Designing a Minibinder Against Cystatin-B

Target, cystatin-B: MPMCGGLTDVKQADEEVQKICDAMKPHAEQKTGRNFEVFTAKNYKTQVVAGTNYFIKVHVGGDECVHLRVYKKLPCYGGELELSSVQHPKSHDDSIEYF

Starting binder: SGAERREMRMVLAAVRRAVREGEEVIRYGSAKQVRTWIRATKDNMRLIRAVPFPPGFARLALRMFQRLLDRLERRLAQL

Predicted starting complex, target first:
Amino acid sequence: MPMCGGLTDVKQADEEVQKICDAMKPHAEQKTGRNFEVFTAKNYKTQVVAGTNYFIKVHVGGDECVHLRVYKKLPCYGGELELSSVQHPKSHDDSIEYF
Amino acid sequence: SGAERREMRMVLAAVRRAVREGEEVIRYGSAKQVRTWIRATKDNMRLIRAVPFPPGFARLALRMFQRLLDRLERRLAQL
């Protein structure tokens, strides 16, 4: 079993993860200085301890991706989302790593 | 409340799971994997401090992660 810093194995993005990405898009644009015409979640890994950290590969057009780190608070503390960091540029082939 | 207690149990289970996986990294992991786990463990401790957990719960979880962190750092020094 791969030892990934407590991250799950990779999962394919679904509707819920795309909604997270849509909510984070303005923040990612602010952090990167970019305007993304395409912002499609591809796949992701999670880490669950005191809430959930999502590490998401997002396609932004052509061969380019960005990786987002998004923290989702525990439900009993509101379940709010926070964009923690963005890695860019990334390729389709870059693995999601802990950052 | 009951919901809070259930979530606290889930958090504690997640902490125990993370410690078990960290022990495998100590035993079988590369230096890179150990360094990643040190960073992740420190991040988890920071998150636990930031959440208003009931008295004693945060202390227990932080003690478990501190023990793991100490072991990871000792292992890294050997690699």

All structures and changes in binding described here were predicted by computer rather than measured.

The first mutant carried A40→L + I48→K; relative to the starting binder, predicted binding deteriorated sharply. In the binder's second helix, A40 had rested against target Y98, while I48 had only grazed target A50. The mutant could not be placed reliably on the target. Leucine may have crowded a snug site, or lysine may have brought charge to a nonpolar one, but the two effects could not be separated.

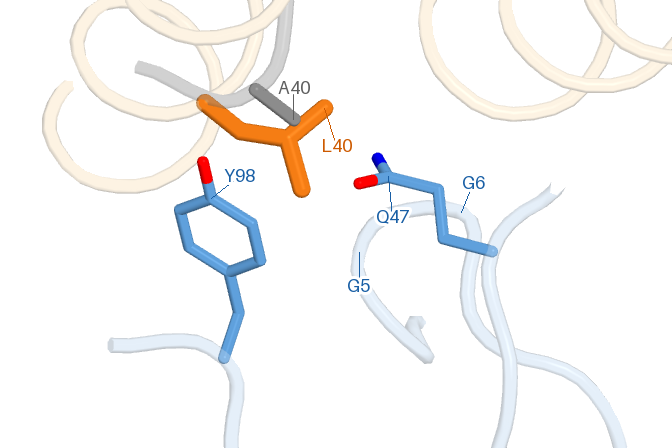
A40→L near target G5, G6, Q47 and Y98, with the old side chain gray, the new one orange and target residues blue. Dashes in these pictures mark polar contacts in a single prediction; the text counts only contacts that most of the models share.

W37→Y + A40→F + I48→V + A61→L, placed in the same parent sequence, seemed unfavorable to predicted binding, and no dependable complex emerged. Binder W37 had lain against target G5 and G6, whose lack of side chains lets a ring approach the backbone. That ring shrank as the alanine beside target Y98 grew, and either change could have spoiled the fit. Binder residues 48 and 61 had made little or no contact.

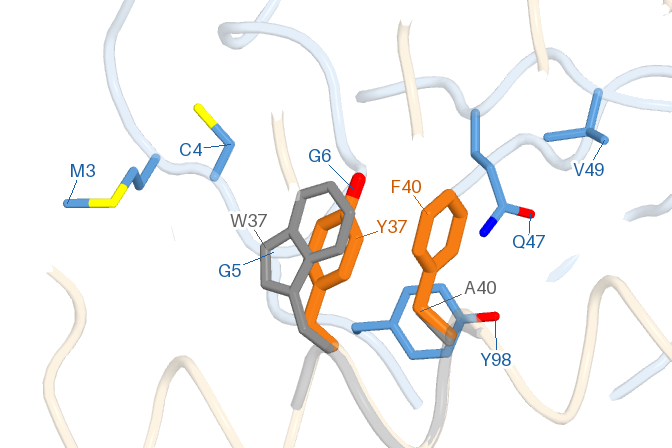
A40→F and W37→Y near target M3, G5, G6, Q47 and Y98.

When the binder took on A3→Q + L47→Q, the result was an improvement in predicted binding. In the first helix, Q3 reached target C76, which alanine had not steadily touched, and neighboring E4 gained a hydrogen bond to target Y77. Binder Q47 kept leucine's packing against target Y71 and added a hydrogen bond to target N53. Glutamine can do both because it has a short hydrocarbon stem and a polar tip. Either mutation might have driven the gain, and both entered the parent sequence.

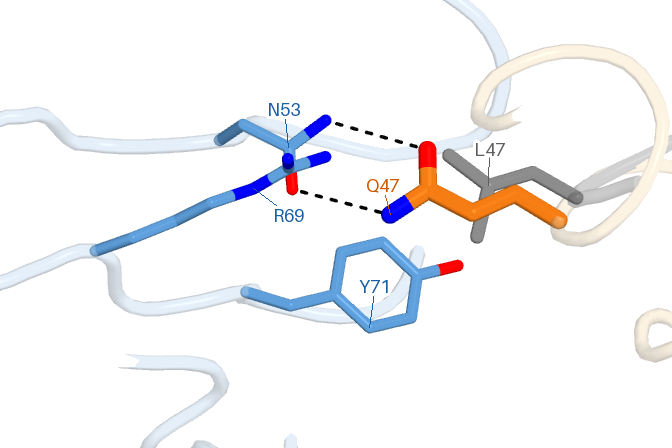
L47→Q near target N53, R69 and Y71.

Next came R20→K + Y28→F + W37→Y + A40→L; relative to the parent sequence, modelled binding declined. Binder Y37 still lay on target G5 and formed a hydrogen bond to the G6 backbone. Binder L40 touched target Q47 as well as Y98, and binder N44 gained a hydrogen bond to that same glutamine. However, position 28 loosened from target M3, binder Q3 left target C76, and binder Q47 left target Y71. Position 20 remained out of contact. The new interactions may have come at the cost of shifting the binder off others.

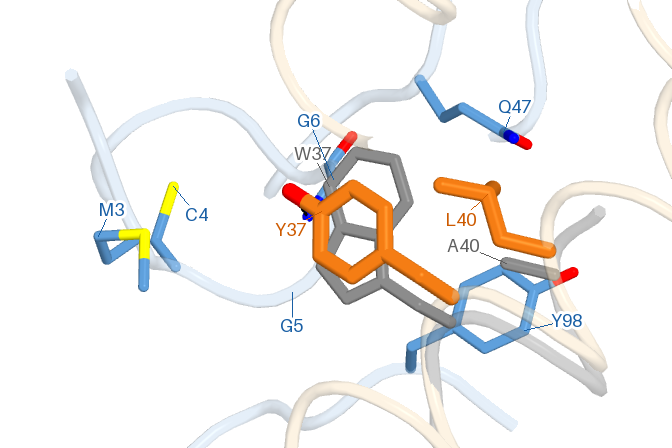
W37→Y and A40→L near target G5, G6, Q47 and Y98.

E7→K appeared highly unfavorable to predicted binding, leaving no reliable pose. In the binder's first helix, E7 had packed against target P75 and C76 and formed a hydrogen bond to the C76 backbone. A carboxylate can accept a hydrogen bond from a backbone NH, whereas lysine's amine cannot. This single mutation therefore suggested that the glutamate anchored the helix to the target loop.

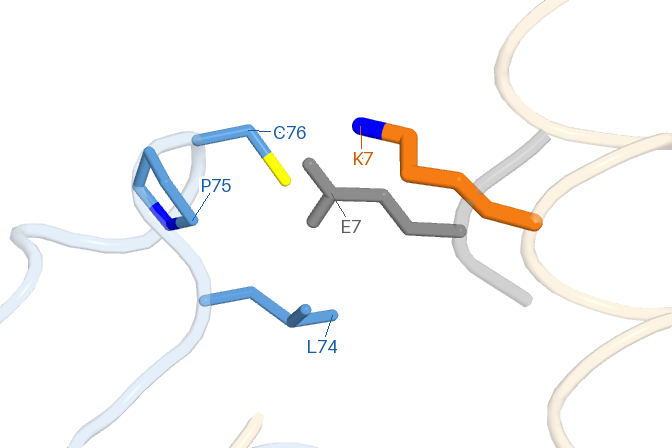
E7→K near target L74, P75 and C76.

Giving the binder E7→D + E21→K + D43→N + F53→Y led to a large loss of predicted binding and an uncertain placement. Aspartate kept the charge at position 7 but shortened its reach toward target C76. Asparagine removed the charge that binder D43 had used in a salt bridge with target R69. Tyrosine added a hydroxyl where binder F53 had nestled against target A50, L74 and Y77, and E21 had been peripheral. Even conservative mutations can remove the needed property, although none was isolated here.

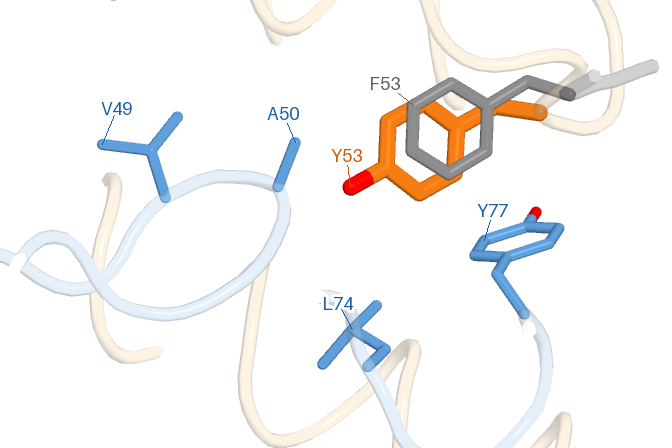
F53→Y near target V49, A50, L74 and Y77.

The next mutant was E24→M + W37→R + R39→K + K42→R; compared with the parent sequence, predicted binding improved. The contacts did not explain why. Binder R37 only brushed target G5 and G6, while K39 stayed against target Y98 but sat near the like charge of target R69. Binder M24 scarcely reached target M1, and R42 had no lasting contact. All four mutations were carried forward, showing at least that tryptophan was dispensable at position 37 in this combination.

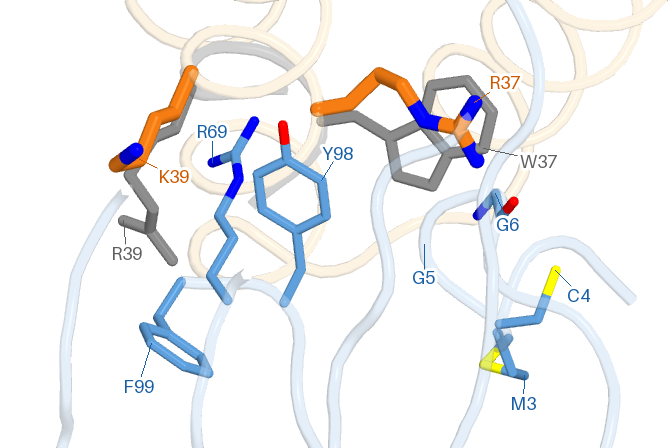
W37→R and R39→K near target G5, G6, R69 and Y98.

A14→P proved strongly unfavorable to modelled binding, and no credible complex was obtained. Binder A14 had only skimmed target V48 and V49, but it lay within the first helix. Proline lacks the backbone NH needed for helical hydrogen bonding, so it probably distorted the helix that presented binder E7 and V11 to the target.

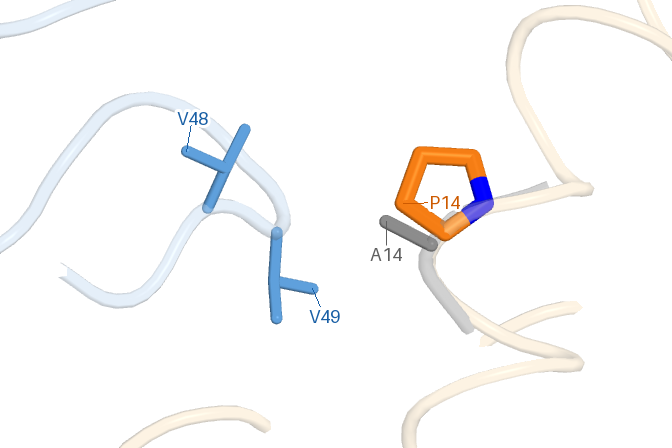
A14→P near target V48 and V49, with the mutant overlaid on the parent's pose.

With Q3→E + Q33→F + R37→Q + D43→L, the result was a steep fall in predicted binding and no trustworthy pose. Binder D43 had paired with target R69 and formed a hydrogen bond to target Y98, and leucine's side chain could do neither. That was a plausible cause, though not an isolated one. Position 3 also gained a charge beside target C76, while positions 33 and 37 had made only glancing contacts near the target's N-terminus.

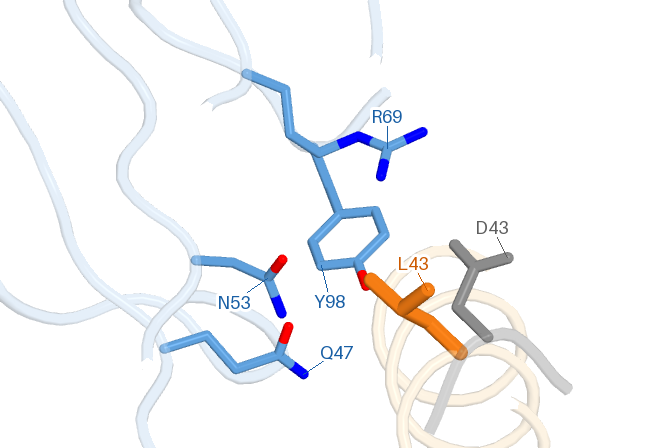
D43→L near target Q47, N53, R69 and Y98.

Then came V51→T; relative to the parent sequence, computed binding improved. This residue, in the loop after the binder's second helix, packed against target Y77 both before and after. Threonine keeps valine's branched shape but exchanges a methyl for a hydroxyl, which might suit a partly exposed site. No new hydrogen bond appeared, so the contacts left the gain unexplained. T51 joined the parent sequence.

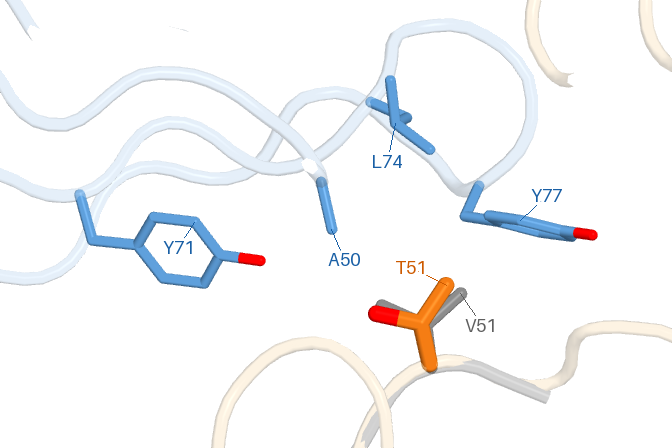
V51→T near target A50, Y71, L74 and Y77.

Q3→L + T51→V seemed very unfavorable to predicted binding. Binder L3 touched target Y77 as well as C76, and V51 still lay against Y77. Yet binder E4 lost its hydrogen bond to Y77, binder F53 left the same ring, and binder V11 left target V49. The fall was larger than the earlier gain from threonine, suggesting that leucine added to the damage, perhaps by disturbing how its neighbors met the target loop.

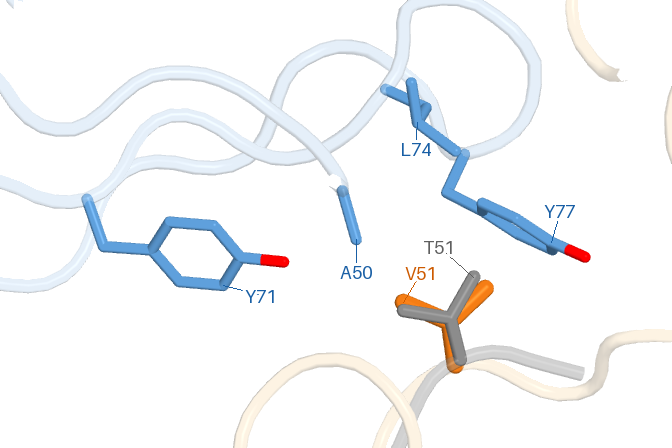
T51→V near target A50, Y71, L74 and Y77.

Introducing T36→K brought a major loss of predicted binding, with no reliable docking. Binder T36 had packed against target Y98 from the second helix, one turn from A40. The long, charged lysine was probably hard to accommodate where a compact side chain had fitted against the ring.

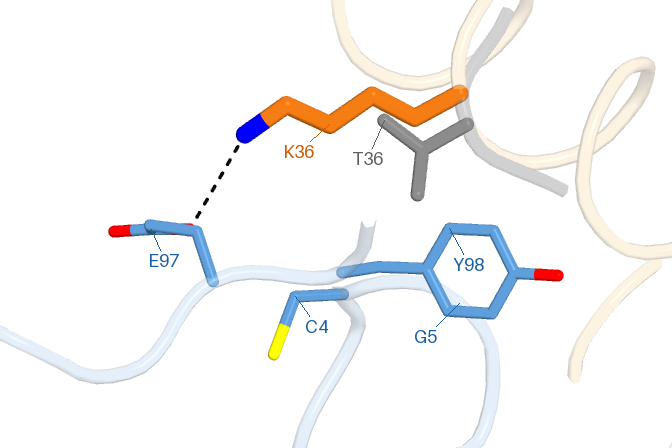
T36→K near target C4, G5, E97 and Y98.

Another mutant carried K32→N + K39→Y + Q47→F + T51→Y; against the parent sequence, predicted binding deteriorated greatly and the pose became uncertain. Binder K32 had formed a salt bridge with target E97, and binder Q47 a hydrogen bond with target N53. Neither replacement could preserve that interaction. Large rings also arrived at positions that had faced target Y98, Y71 and Y77, so lost polar contacts and crowding were both possible causes.

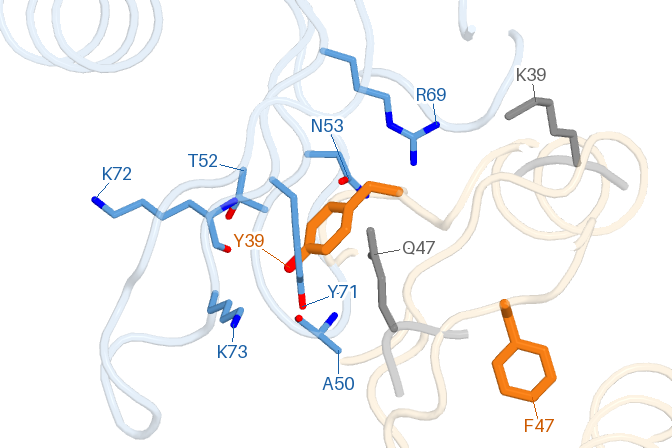
K39→Y and Q47→F near target N53, R69 and Y71, with the mutant overlaid on the parent's pose.

R46→E appeared favorable to predicted binding and was kept in the parent sequence. Neither side chain made steady contact with the target, but binder D43, one helical turn away, now packed against target R69 in addition to forming its salt bridge. In the starting binder, R46 had sat close to that arginine. Replacing positive charge with negative may have made the neighborhood more hospitable to R69, an effect that needs no direct contact.

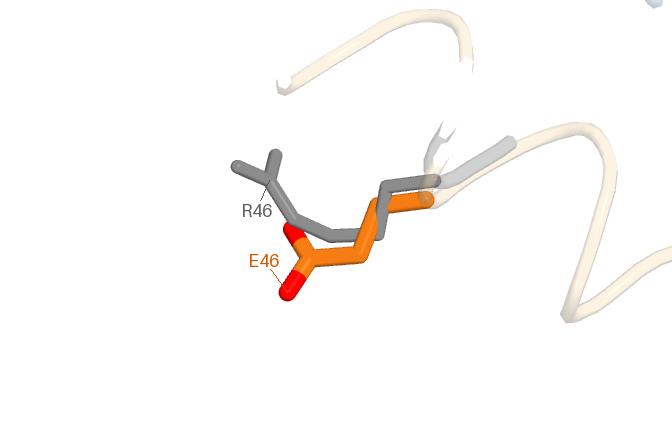
R46→E, with no target residue close enough to be drawn.

When the binder was given Y28→D, the result was essentially no change in predicted binding. Both residues, in the first helix, only grazed target M3. Tolerance of such a large change in size and charge suggested that this position contributed little to the interface. The parent sequence retained tyrosine.

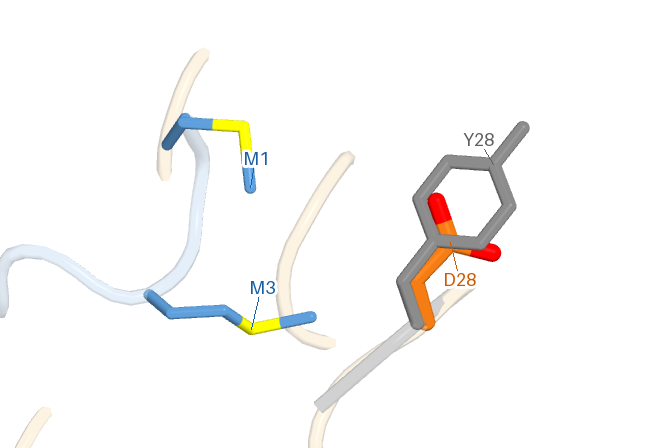
Y28→D near target M1 and M3.

Next was V11→L + M24→W + Y28→W + Q47→Y; relative to the parent sequence, modelled binding dropped sharply, without a dependable pose. Binder V11 had fitted against target V49, A50 and L74, a nonpolar patch that leucine might have overfilled. Tyrosine at binder position 47 replaced the amide that had bonded to target N53. The tryptophans occupied positions with little or no contact, but no mutation could be blamed individually.

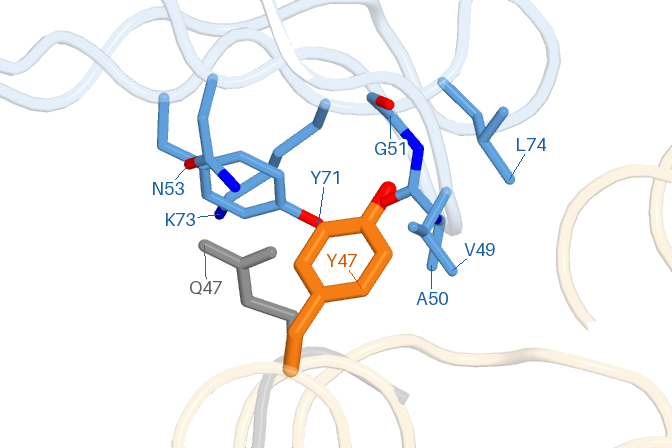
Q47→Y near target A50, N53, Y71 and L74, with the mutant overlaid on the parent's pose.

E4→V + V25→T + D43→Y + T51→I seemed strongly unfavorable to predicted binding, and the binder again lacked a clear placement. Valine could not reproduce the hydrogen bond from binder E4 to target Y77, and tyrosine could not replace the salt bridge from binder D43 to target R69. Isoleucine made position 51 nonpolar again, while V25 had been out of contact. Several polar groups thus vanished together, and their shares of the loss were unknown.

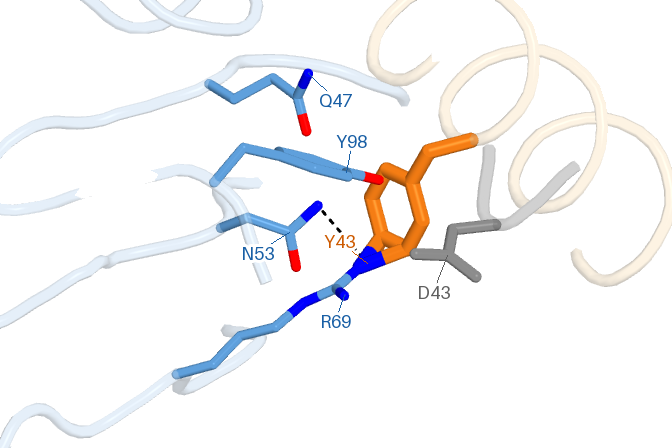
D43→Y near target Q47, N53, R69 and Y98.

Adopting N44→K produced a large loss of predicted binding and no convincing complex. Binder N44 had packed against target V49 from the second helix. Lysine would put a longer, charged side chain against this nonpolar residue, and the likely cost was crowding or burial of an unpaired charge.

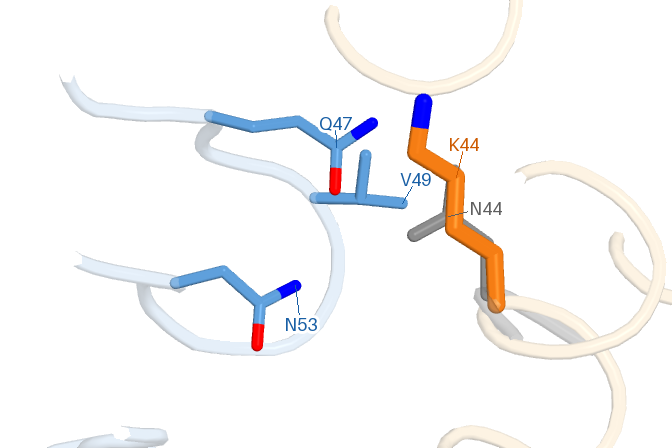
N44→K near target Q47, V49 and N53, with the mutant overlaid on the parent's pose.

Then came Q47→F alone; compared with the parent sequence, predicted binding deteriorated severely, and the pose was unreliable. Binder Q47 had both packed against target Y71 and bonded to target N53. Phenylalanine offered no hydrogen bond, but neither had the starting leucine, which still docked. The bulk and rigidity of the ring therefore probably mattered too, consistent with the earlier mutants carrying an aromatic residue here.

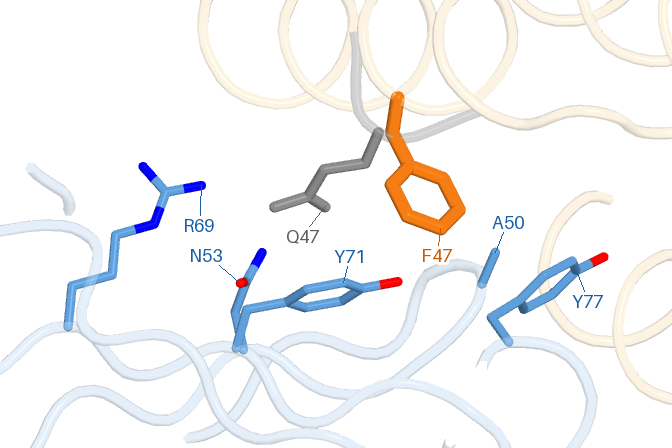
Q47→F near target A50, N53, R69, Y71 and Y77.

The best design overall carried A3→Q + E24→M + W37→R + R39→K + K42→R + R46→E + L47→Q + V51→T. It had a confidently modelled interface and was predicted to bind far better than the starting binder.

Final binder: SGQERREMRMVLAAVRRAVREGEMVIRYGSAKQVRTRIKATRDNMEQIRATPFPPGFARLALRMFQRLLDRLERRLAQL

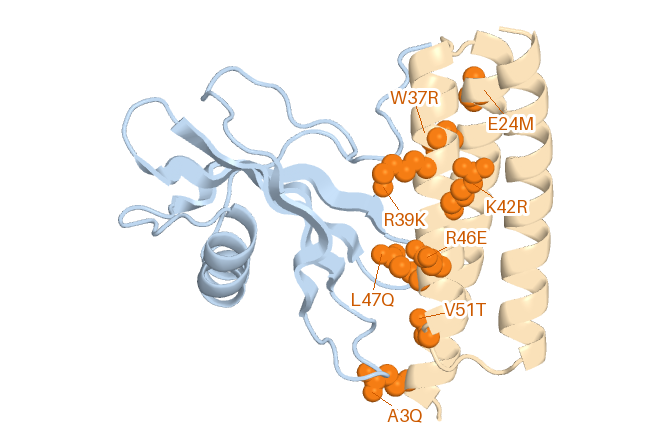
The whole final complex, with the target pale blue, the binder pale orange and side chains that differ from the start shown as orange spheres.

Along the target loop from L74 to Y77, the predictions favored glutamate at binder position 7, bonding to the C76 backbone, and threonine over valine at position 51, against Y77. Binder Q3, E4, P52 and F53 completed this contact, although none was tested alone. The target's nonpolar V49, A50 and L74 were covered by hydrophobic binder residues V11, F53 and F65, with the small, neutral N44 alongside.

On the binder's second helix, the predictions favored compact side chains against target Y98, namely T36 and, less certainly, A40. Binder D43 paired with target R69 and Y98, and every mutant that replaced it fared much worse, though always alongside other mutations. Glutamate was preferred to arginine at nearby position 46, and glutamine at 47 served both target N53 and Y71. The light contact between binder position 28 and target M3 seemed to matter little.

The changes to avoid, according to the predictions, were lysine at binder positions 7, 36 or 44, an aromatic ring at 47, proline within the first helix, and probably leucine at 3 or added bulk at 40. Overall, they favored closely fitting side chains with well-placed polar groups over larger, more hydrophobic ones.